# Shaping an antibody against ubiquitin-like protein 5

The target is human ubiquitin-like protein 5: MIEVVCNDRLGKKVRVKCNTDDTIGDLKKLIAAQTGTRWNKIVLKKWYTIFKDHVSLGDYEIHDGMNLELYYQ

The starting binder is an antibody Fv: VH: QVQLVQSGAEVKKPGASVKVSCKASGYTFTDSPMNWMRQAPGQGLEWMGWIMPYFGIPTYADKFQGRVTFTLDTSISTAYMELSRLRSDDTAVYYCARDLDINSDDIDYKWGQGTLVTVSS VL: DVVMTQSPLSLPVTLGQPASISCRSSQSVVAELGNIWLHWYLQKPGQSPQLLIYLASKRYWGVPDRFSGSGSGTDFTLKISRVEAEDVGVYYCMQDFQIPDTFGQGTKLEIK

The predicted pose of the binder on its target:
């Protein structure tokens, strides 16, 4: 169990408890549930990397307390 | 091909409840939110809310909060909408609709055929 | 809530003539990365609504090219270059950018 911090462009933070075995798609669905948005409108990035839905958090080496960039598409 | 098949028309008295089913086929049921809308006779469309099947978490429009319940049976790819304490102004055609999936190779967007619910004394 | 306002609400048209329907949203429906979450539906008499245009300007599969959508931000237009008898029905714009999803009031297109 880790906590990821998703930051939008307005500085709003969404803190999500998840597992490193979860996929990016799973993380988007958790964010969607907390924010009342649709998960397929969520884009997660870190620097120049756009995270792909089918890849696990662990495979991207996403760790506890990591900050991700949150965009809406 | 995506299909959404709804249960048949219902006639109810004020104060009763109605439960409308929506059976999905042709896509992965757990990947897309299922929306519920209604349309009173001669009126426009009104969004009632949606349910995300992956978590089974519903979101209700404020107007319906407390009277509507969305549920699922994922084993048969079926969504349900139950509206309680019916009033005559709940007379409408009720629709289920899959969210538009712009990331699909084949954009499949579908509404059910509608279920007429008539509330009369 | 995002209020969607259509005009006109009634649109009698002569067969073969163009038609234009306006939709205005009370706030932007454009996402940060550019998608415009505004869609157009046609409800033919006795049928469920069917998708015509998605993301403001993209024709859904099977929709004739006489239908076009345009606009961005808060002002949107659906155009039919030559109205045919099969185009009769009620046209709705809809946004699903922000919850709750909201529809315009509808524009009833009929042949005069």
């Amino acid at each position: 169990m880790i906590e990821v911090v998703c930051n939008d462009r307005l500085g709003k933070k969404v803190r999500v408890k998840c597992n490193t075995d979860d996929t990016i798609g799973d993380l988007k669905k958790l964010i969607a549930a907390q924010t009342g948005t649709r998960w397929n409108k969520i884009v997660l990035k870190k620097w120049y990397t756009i995270f792909k839905d089918h890849v696990s958090l662990g495979d991207y080496e996403i760790h506890d307390g990591m900050n991700l960039e949150l965009y809406y598409q | 091909q995506v299909q959404l098949v709804q249960s048949g028309a219902e006639v109810k008295k004020p104060g009763a409840s109605v439960k409308v089913s929506c059976k999905a086929s042709g896509y992965t049921f757990t990947d897309s939110p299922m929306n519920w809308m209604r349309q009173a006779p001669g009126q426009g469309l009104e969004w009632m809310g949606w349910i995300m099947p992956y978590f089974g978490i519903p979101t209700y429009a404020d107007k319906f909060q407390g009277r509507v319940t969305f549920t699922l049976d994922t084993s048969i790819s079926t969504a349900y909408m139950e509206l309680s304490r019916l009033r005559s102004d709940d007379t409408a055609v009720y629709y289920c609709a899959r969210d538009l999936d712009i990331n699909s190779d084949d954009i499949d967007y579908k509404w059910g055929q509608g279920t007429l619910v008539t509330v009369s004394s | 809530d995002v209020v969607m306002t259509q005009s006109p609400l009634s649109l009698p048209v002569t067969l073969g003539q163009p038609a234009s329907i306006s939709c205005r949203s009370s706030q932007s429906v454009v996402a940060e990365l550019g998608n415009i979450w505004l869609h157009w539906y046609l409800q033919k008499p006795g049928q469920s609504p069917q998708l015509l245009i998605y993301l403001a300007s993209k024709r859904y599969w099977g929709v004739p090219d006489r239908f076009s959508g345009s606009g961005s931000g808060t002002d949107f237009t659906l155009k039919i270059s030559r109205v045919e008898a099969e185009d009769v029905g009620v046209y709705y714009c809809m946004q699903d950018f922000q919850i709750p999803d909201t529809f315009g009031q509808g524009t009833k297109l009929e042949i005069k």

The site takes in a helical face of the target around D26 and K29, the stretch from R38 to K41, and the chain's end at Y71 to Q73, along with loop residues such as R9, D53 and H54. Binder residues are always marked heavy or light, and unmarked residues are the target's. Numbering is sequential along each chain and follows no antibody scheme.

All structures and binding effects here are computed, and none is measured. Each round alters the running best, initially the starting design, and is compared with it.

## The heavy-chain loops

Would the binder bind better or worse after M to Y at heavy position 52, in CDR-H2? The starting design has no reliable placement on the target, so the methionine's partners are unknown.

Worse, the prediction says. The variant cannot be placed reliably either, leaving no contacts to explain the result.

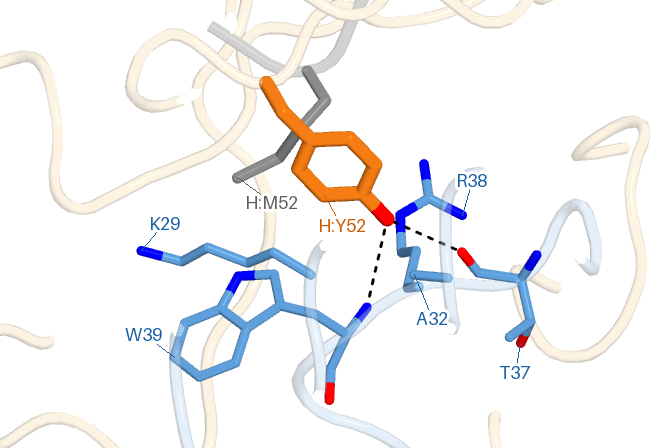
M to Y at heavy position 52 is shown near K29, R38 and W39, with the old side chain gray, the new one orange and target residues blue. Here and below, any dashes link polar atoms that lie close in one sampled model; some don't hold up in repeat predictions, and the text doesn't count them.

What does Y to D at heavy position 109 do to complex formation? It trades a CDR-H3 ring, also without known partners, for a small acid.

Complex formation is predicted to be disfavoured. The binding mode is still uncertain, so the cause is unclear, and the starting design stays.

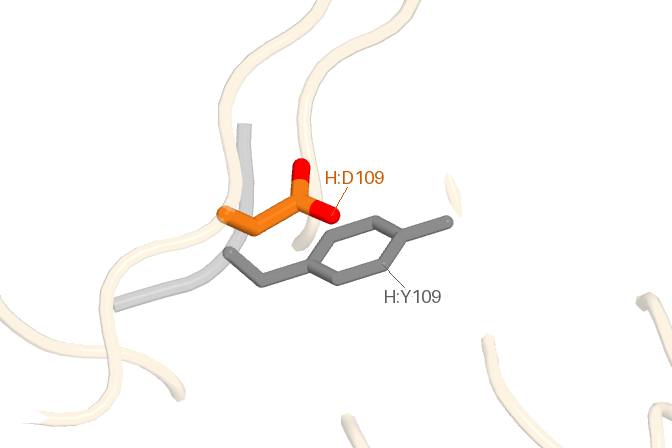
Y to D at heavy position 109 is shown, with no target residue near enough to draw.

Would P to D at heavy position 33, in CDR-H1, together with D to E at heavy position 99, in CDR-H3, make a stronger or weaker candidate? Neither old residue has dependable contacts.

Stronger, by prediction, and both replacements enter the running best. A defined complex emerges in which heavy E99 lies against R38 and forms a salt bridge with it, while heavy D33 only grazes R38 and W39. Glutamate's extra carbon may help it reach the arginine, but neither replacement can be credited alone.

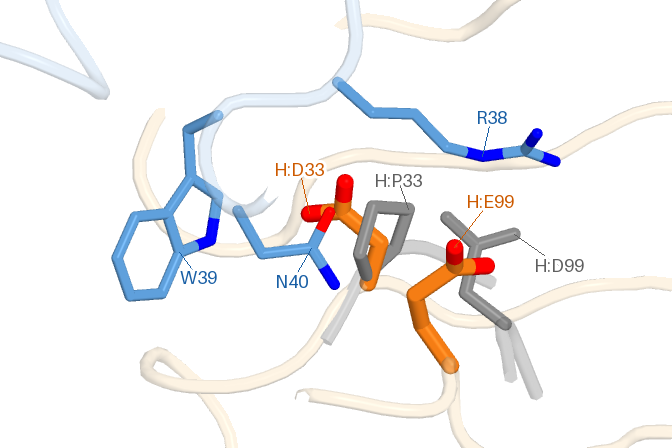
P to D at heavy position 33 and D to E at heavy position 99 appear with R38, W39 and N40.

## The target's terminal strand and helical face

Is L to T at light position 33 good or bad for binding? This CDR-L1 leucine nestles against V43, Y71, Y72 and Q73, and its backbone hydrogen-bonds to that of Y72.

Very bad, as modelled, and the leucine stays. The binder no longer has a dependable placement. Threonine is probably too short and polar to cover this largely hydrophobic patch.

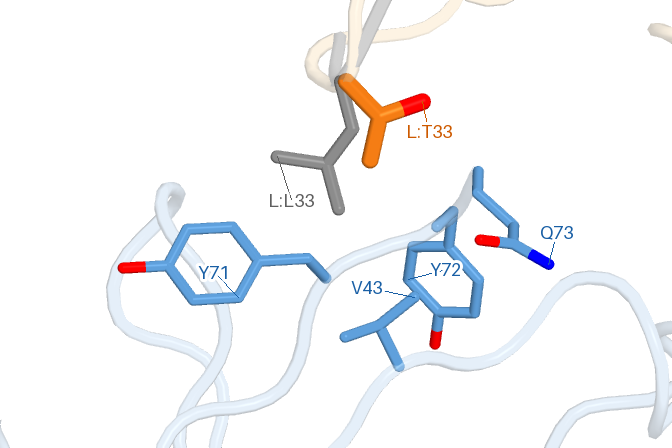
L to T at light position 33 appears with V43, Y71, Y72 and Q73.

Would binding be better or worse after F to L at heavy position 55, in CDR-H2? The phenylalanine rests on K29, L30 and A33.

Better, in the prediction, and the leucine is carried forward. It touches only L30, while heavy I57 leaves A33 and light D96 loses a salt bridge to K41. These losses do not explain a gain, though a smaller hydrophobic group may sit more easily against the helix.

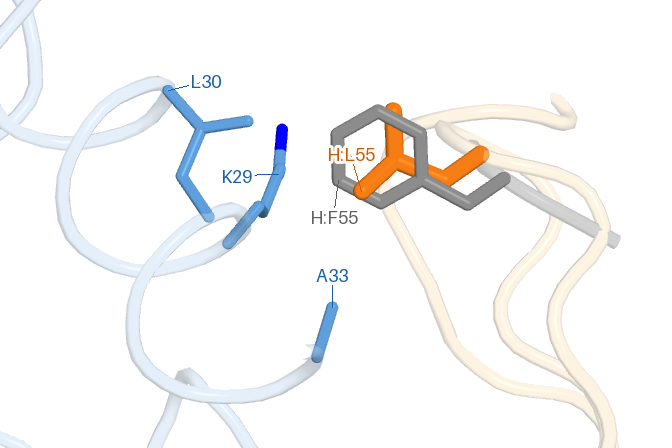
F to L at heavy position 55 appears with K29, L30 and A33.

How does complex formation respond to Y to K at heavy position 54 plus L to I at light position 33? The CDR-H2 tyrosine lies on D26 and K29 and hydrogen-bonds to D26. The leucine covers V43 and Y71 to Q73.

It is predicted to be strongly disfavoured, and neither replacement is kept. Heavy K54 forms a salt bridge with D26 and still touches K29. Light I33 loses the packing and backbone bond with Y72, and neighbouring light E32 also loses a hydrogen bond to Y72. Isoleucine, like threonine, branches close to the backbone and may disturb this pairing, although the lysine could share the blame.

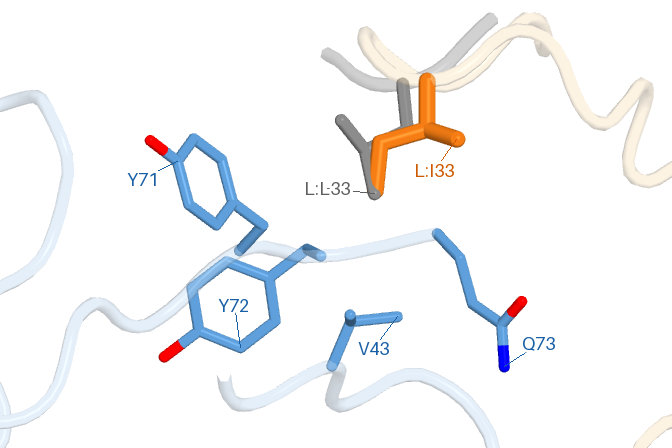
L to I at light position 33 appears with V43, Y71, Y72 and Q73.

Is the candidate stronger or weaker with M to F at heavy position 52? In the running best, this methionine leans on K29.

Weaker, the modelling suggests, so methionine remains. Phenylalanine also touches K29, and some contacts form elsewhere, but heavy W50 leaves R38, heavy Y54 leaves K29 and heavy I102 leaves Q73. Since tyrosine also fares worse here, a flexible chain may fit better than a rigid ring.

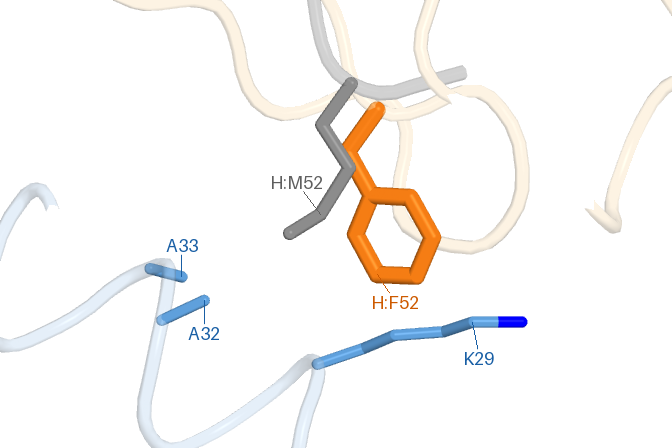
M to F at heavy position 52 appears with K29, A32 and A33.

## Around the target's R9, R38 and K41

Is D to E at light position 96, in CDR-L3, good or bad for binding? The aspartate hydrogen-bonds to K41 through its backbone.

Bad, by prediction, and it is dropped. Glutamate keeps that bond and adds a salt bridge to R38, but heavy E99 stops packing against R38. The two acids may compete for one arginine, so a new salt bridge need not be a net gain.

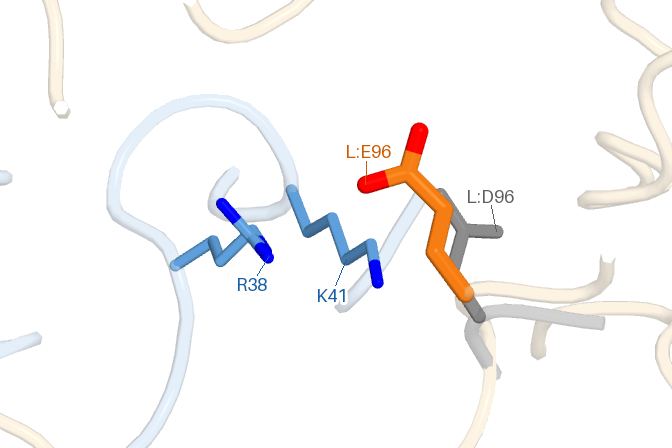
D to E at light position 96 appears with R38 and K41.

Would the binder do better or worse after E to M at light position 32? This CDR-L1 glutamate touches R9, Y71 and Y72, forms a salt bridge with R9 and hydrogen-bonds to the Y72 backbone.

Far worse, as computed, so glutamate stays. The variant has no trustworthy binding mode. Methionine offers similar length without the charge, which suggests that the carboxylate helps anchor this loop.

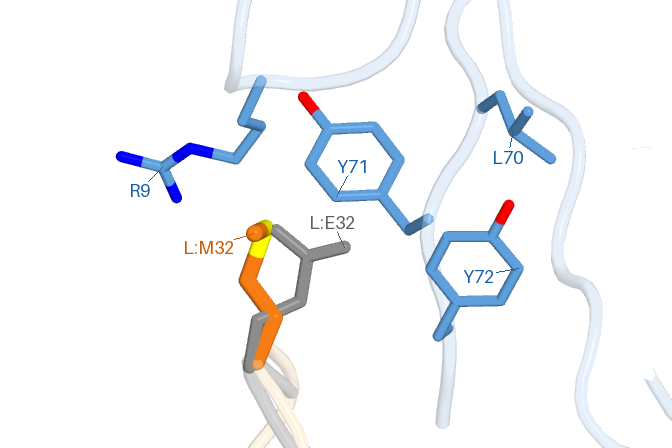
E to M at light position 32 appears with R9, Y71 and Y72.

What happens to complex formation with F to N at light position 97? This CDR-L3 ring has no consistent contact with the target.

It is predicted to be slightly favoured, and asparagine joins the running best. It merely brushes K41, while heavy M52 gains contact with A32. Shedding an idle hydrophobic ring may matter more than anything asparagine adds.

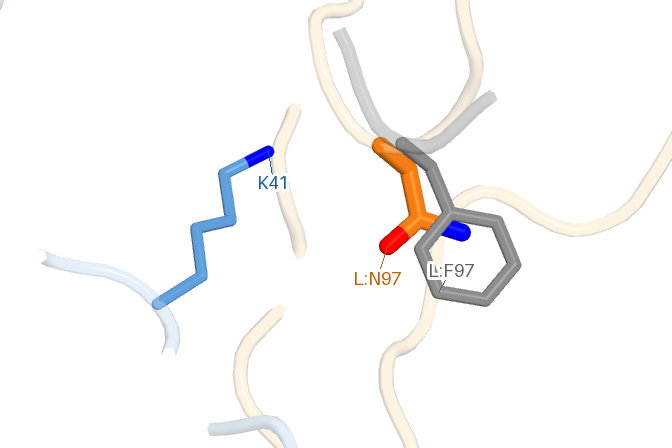
F to N at light position 97 appears with K41.

Would E to W at heavy position 99 and N to K at heavy position 103, both in CDR-H3, give a stronger or weaker candidate? The glutamate pairs with R38, and the asparagine hydrogen-bonds to Q73.

Weaker, it seems from the prediction, and both are set aside. Heavy W99 hardly reaches R38, though heavy D33 picks up a salt bridge there. Heavy K103 pairs with D53, touches N40 and bonds to the W39 and I42 backbones, but sits near the positive K28. Either that repulsion or the loss of the glutamate could outweigh the gains.

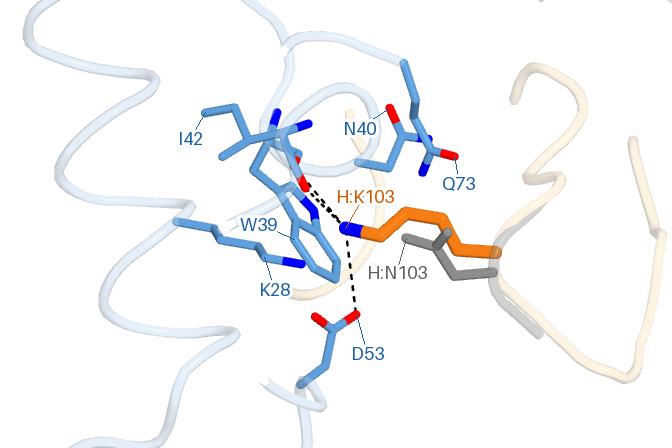
N to K at heavy position 103 appears with K28, W39, N40, I42, D53 and Q73.

Is it good or bad for binding to shorten two acids, E to D at heavy position 99 and E to D at light position 32? They form salt bridges with R38 and R9, respectively.

Bad, as modelled, and both glutamates stay. The salt bridges survive, and light D32 even adds contacts with Y71 and Y72, but light L33 stops packing on Y72 and heavy I102 leaves Q73. Shorter acids may pull their loops out of position to reach the same partners, though their separate effects are unknown.

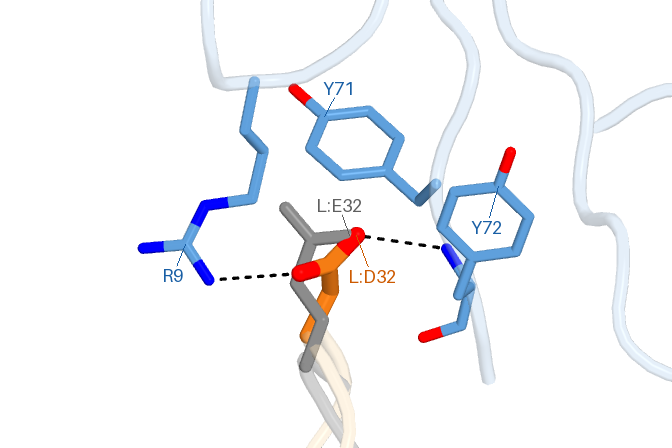
E to D at light position 32 appears with R9, Y71 and Y72.

## The surface beside the target's W39

Would binding be better or worse after D to Y at heavy position 31? This CDR-H1 aspartate forms a salt bridge with K29, and its backbone hydrogen-bonds to W39.

Neither: it is expected to be similar, and the running best is unchanged. Tyrosine lies against W39 and H54, with its backbone bonding to K29 and W39. The new packing may just repay the lost salt bridge.

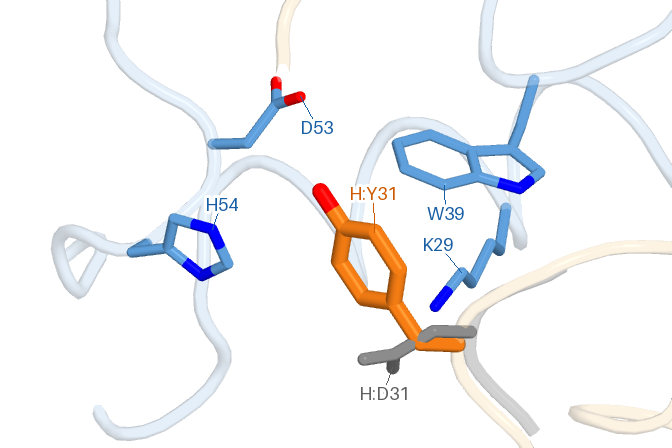
D to Y at heavy position 31 appears with K29, W39, D53 and H54.

How does D to W at heavy position 31 affect complex formation, starting from the same aspartate contacts with K29 and W39?

Complex formation is predicted to be favoured, and tryptophan is carried forward. It makes the same backbone bonds as tyrosine but spreads across G25 and D53 as well as W39 and H54. Heavy E99 gains a hydrogen bond to N40, and heavy N103 gains one to D53. The larger ring system plausibly buries enough surface to outweigh the salt bridge.

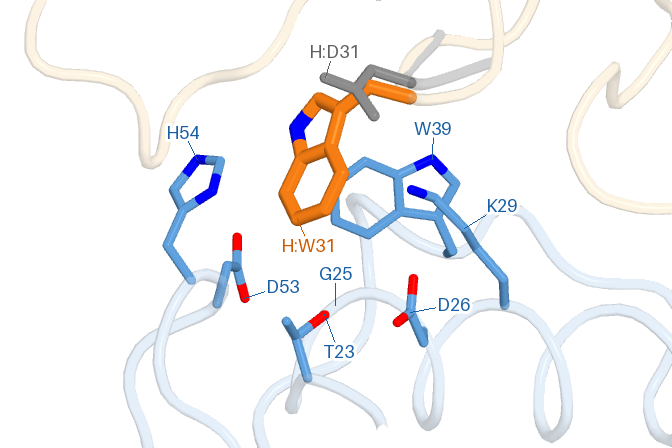
D to W at heavy position 31 appears with G25, K29, W39, D53 and H54.

## The light-chain loops

Is the candidate stronger or weaker with N to A at light position 97, where asparagine only skims K41?

Neither, as the two are predicted to be about equivalent, and asparagine stays. Alanine skims K41 too, with some contacts exchanged in the heavy chain. This supports the idea that the earlier gain comes from removing phenylalanine.

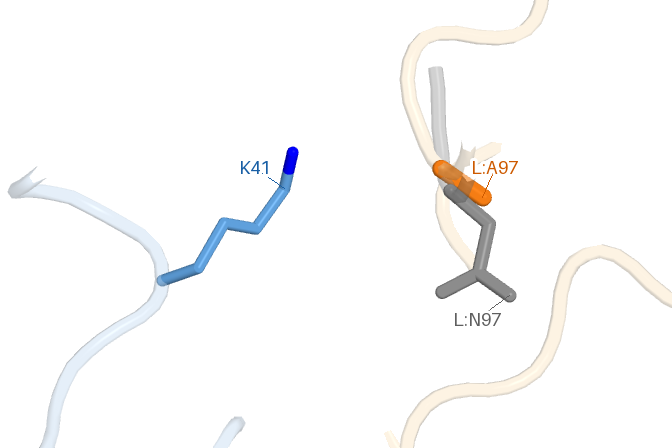
N to A at light position 97 appears with K41.

Is N to L at light position 35 good or bad for binding? This CDR-L1 asparagine touches Q73 and hydrogen-bonds to its backbone.

Neither good nor bad, by prediction, so it is not adopted. Leucine keeps the packing without the hydrogen bond, suggesting that this bond adds little or is offset by shifts elsewhere.

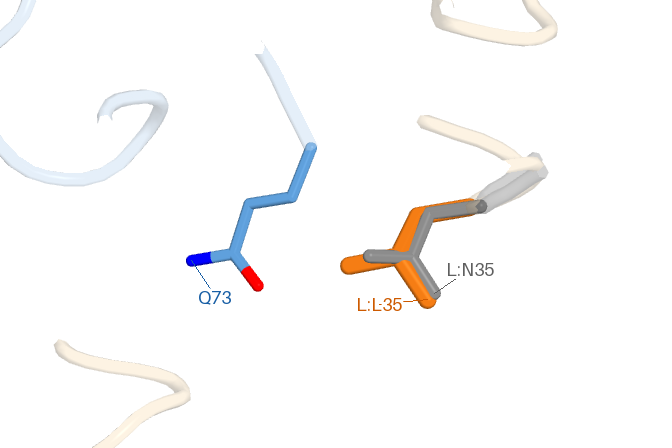
N to L at light position 35 appears with Q73.

Would the binder bind better or worse after D to W at light position 101? This CDR-L3 aspartate forms a salt bridge with R38.

Worse, as computed, and aspartate stays. Tryptophan rests against R38 but cannot balance its charge, and heavy N35 and heavy W50 both lose hold of that arginine. The bulky ring probably disrupts a pocket built by both chains.

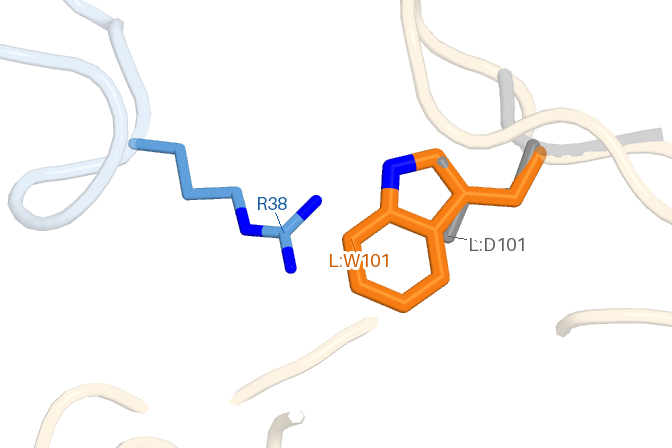
D to W at light position 101 appears with R38.

## The whole interface

The overall best design carries heavy W31, heavy D33, heavy L55, heavy E99 and light N97: VH: QVQLVQSGAEVKKPGASVKVSCKASGYTFTWSDMNWMRQAPGQGLEWMGWIMPYLGIPTYADKFQGRVTFTLDTSISTAYMELSRLRSDDTAVYYCARELDINSDDIDYKWGQGTLVTVSS VL: DVVMTQSPLSLPVTLGQPASISCRSSQSVVAELGNIWLHWYLQKPGQSPQLLIYLASKRYWGVPDRFSGSGSGTDFTLKISRVEAEDVGVYYCMQDNQIPDTFGQGTKLEIK

It is predicted to bind far better than the start, with moderate confidence in the modelled interface.

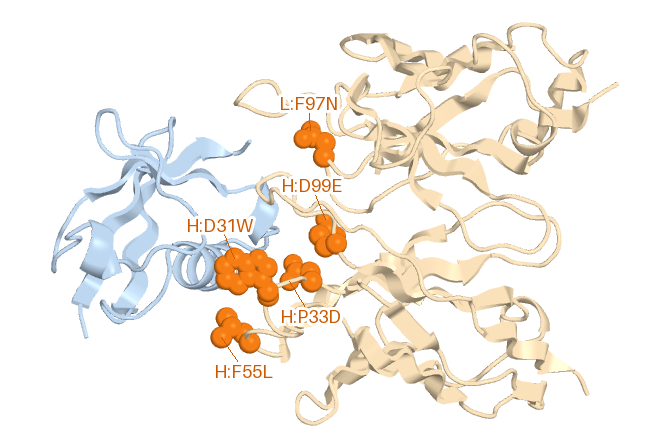
The whole final complex shows the target in pale blue and the binder in pale orange, with side chains that differ from the start as orange spheres.

The predictions favour acids facing the target's arginines: heavy E99 and light D101 at R38, and light E32 at R9. They favour leucine at light position 33, covering V43 and the terminal strand while pairing with the Y72 backbone. On the heavy side, they prefer a broad tryptophan at position 31 beside W39, a flexible methionine at position 52 against K29, and leucine over phenylalanine at position 55 against L30. Light position 97 accepts asparagine or alanine, and light position 35 asparagine or leucine.

The same predictions argue against hydrophobic replacements for the anchoring acids, shortening both glutamates together, lengthening light D96, rings at heavy position 52, and branching near the backbone at light position 33.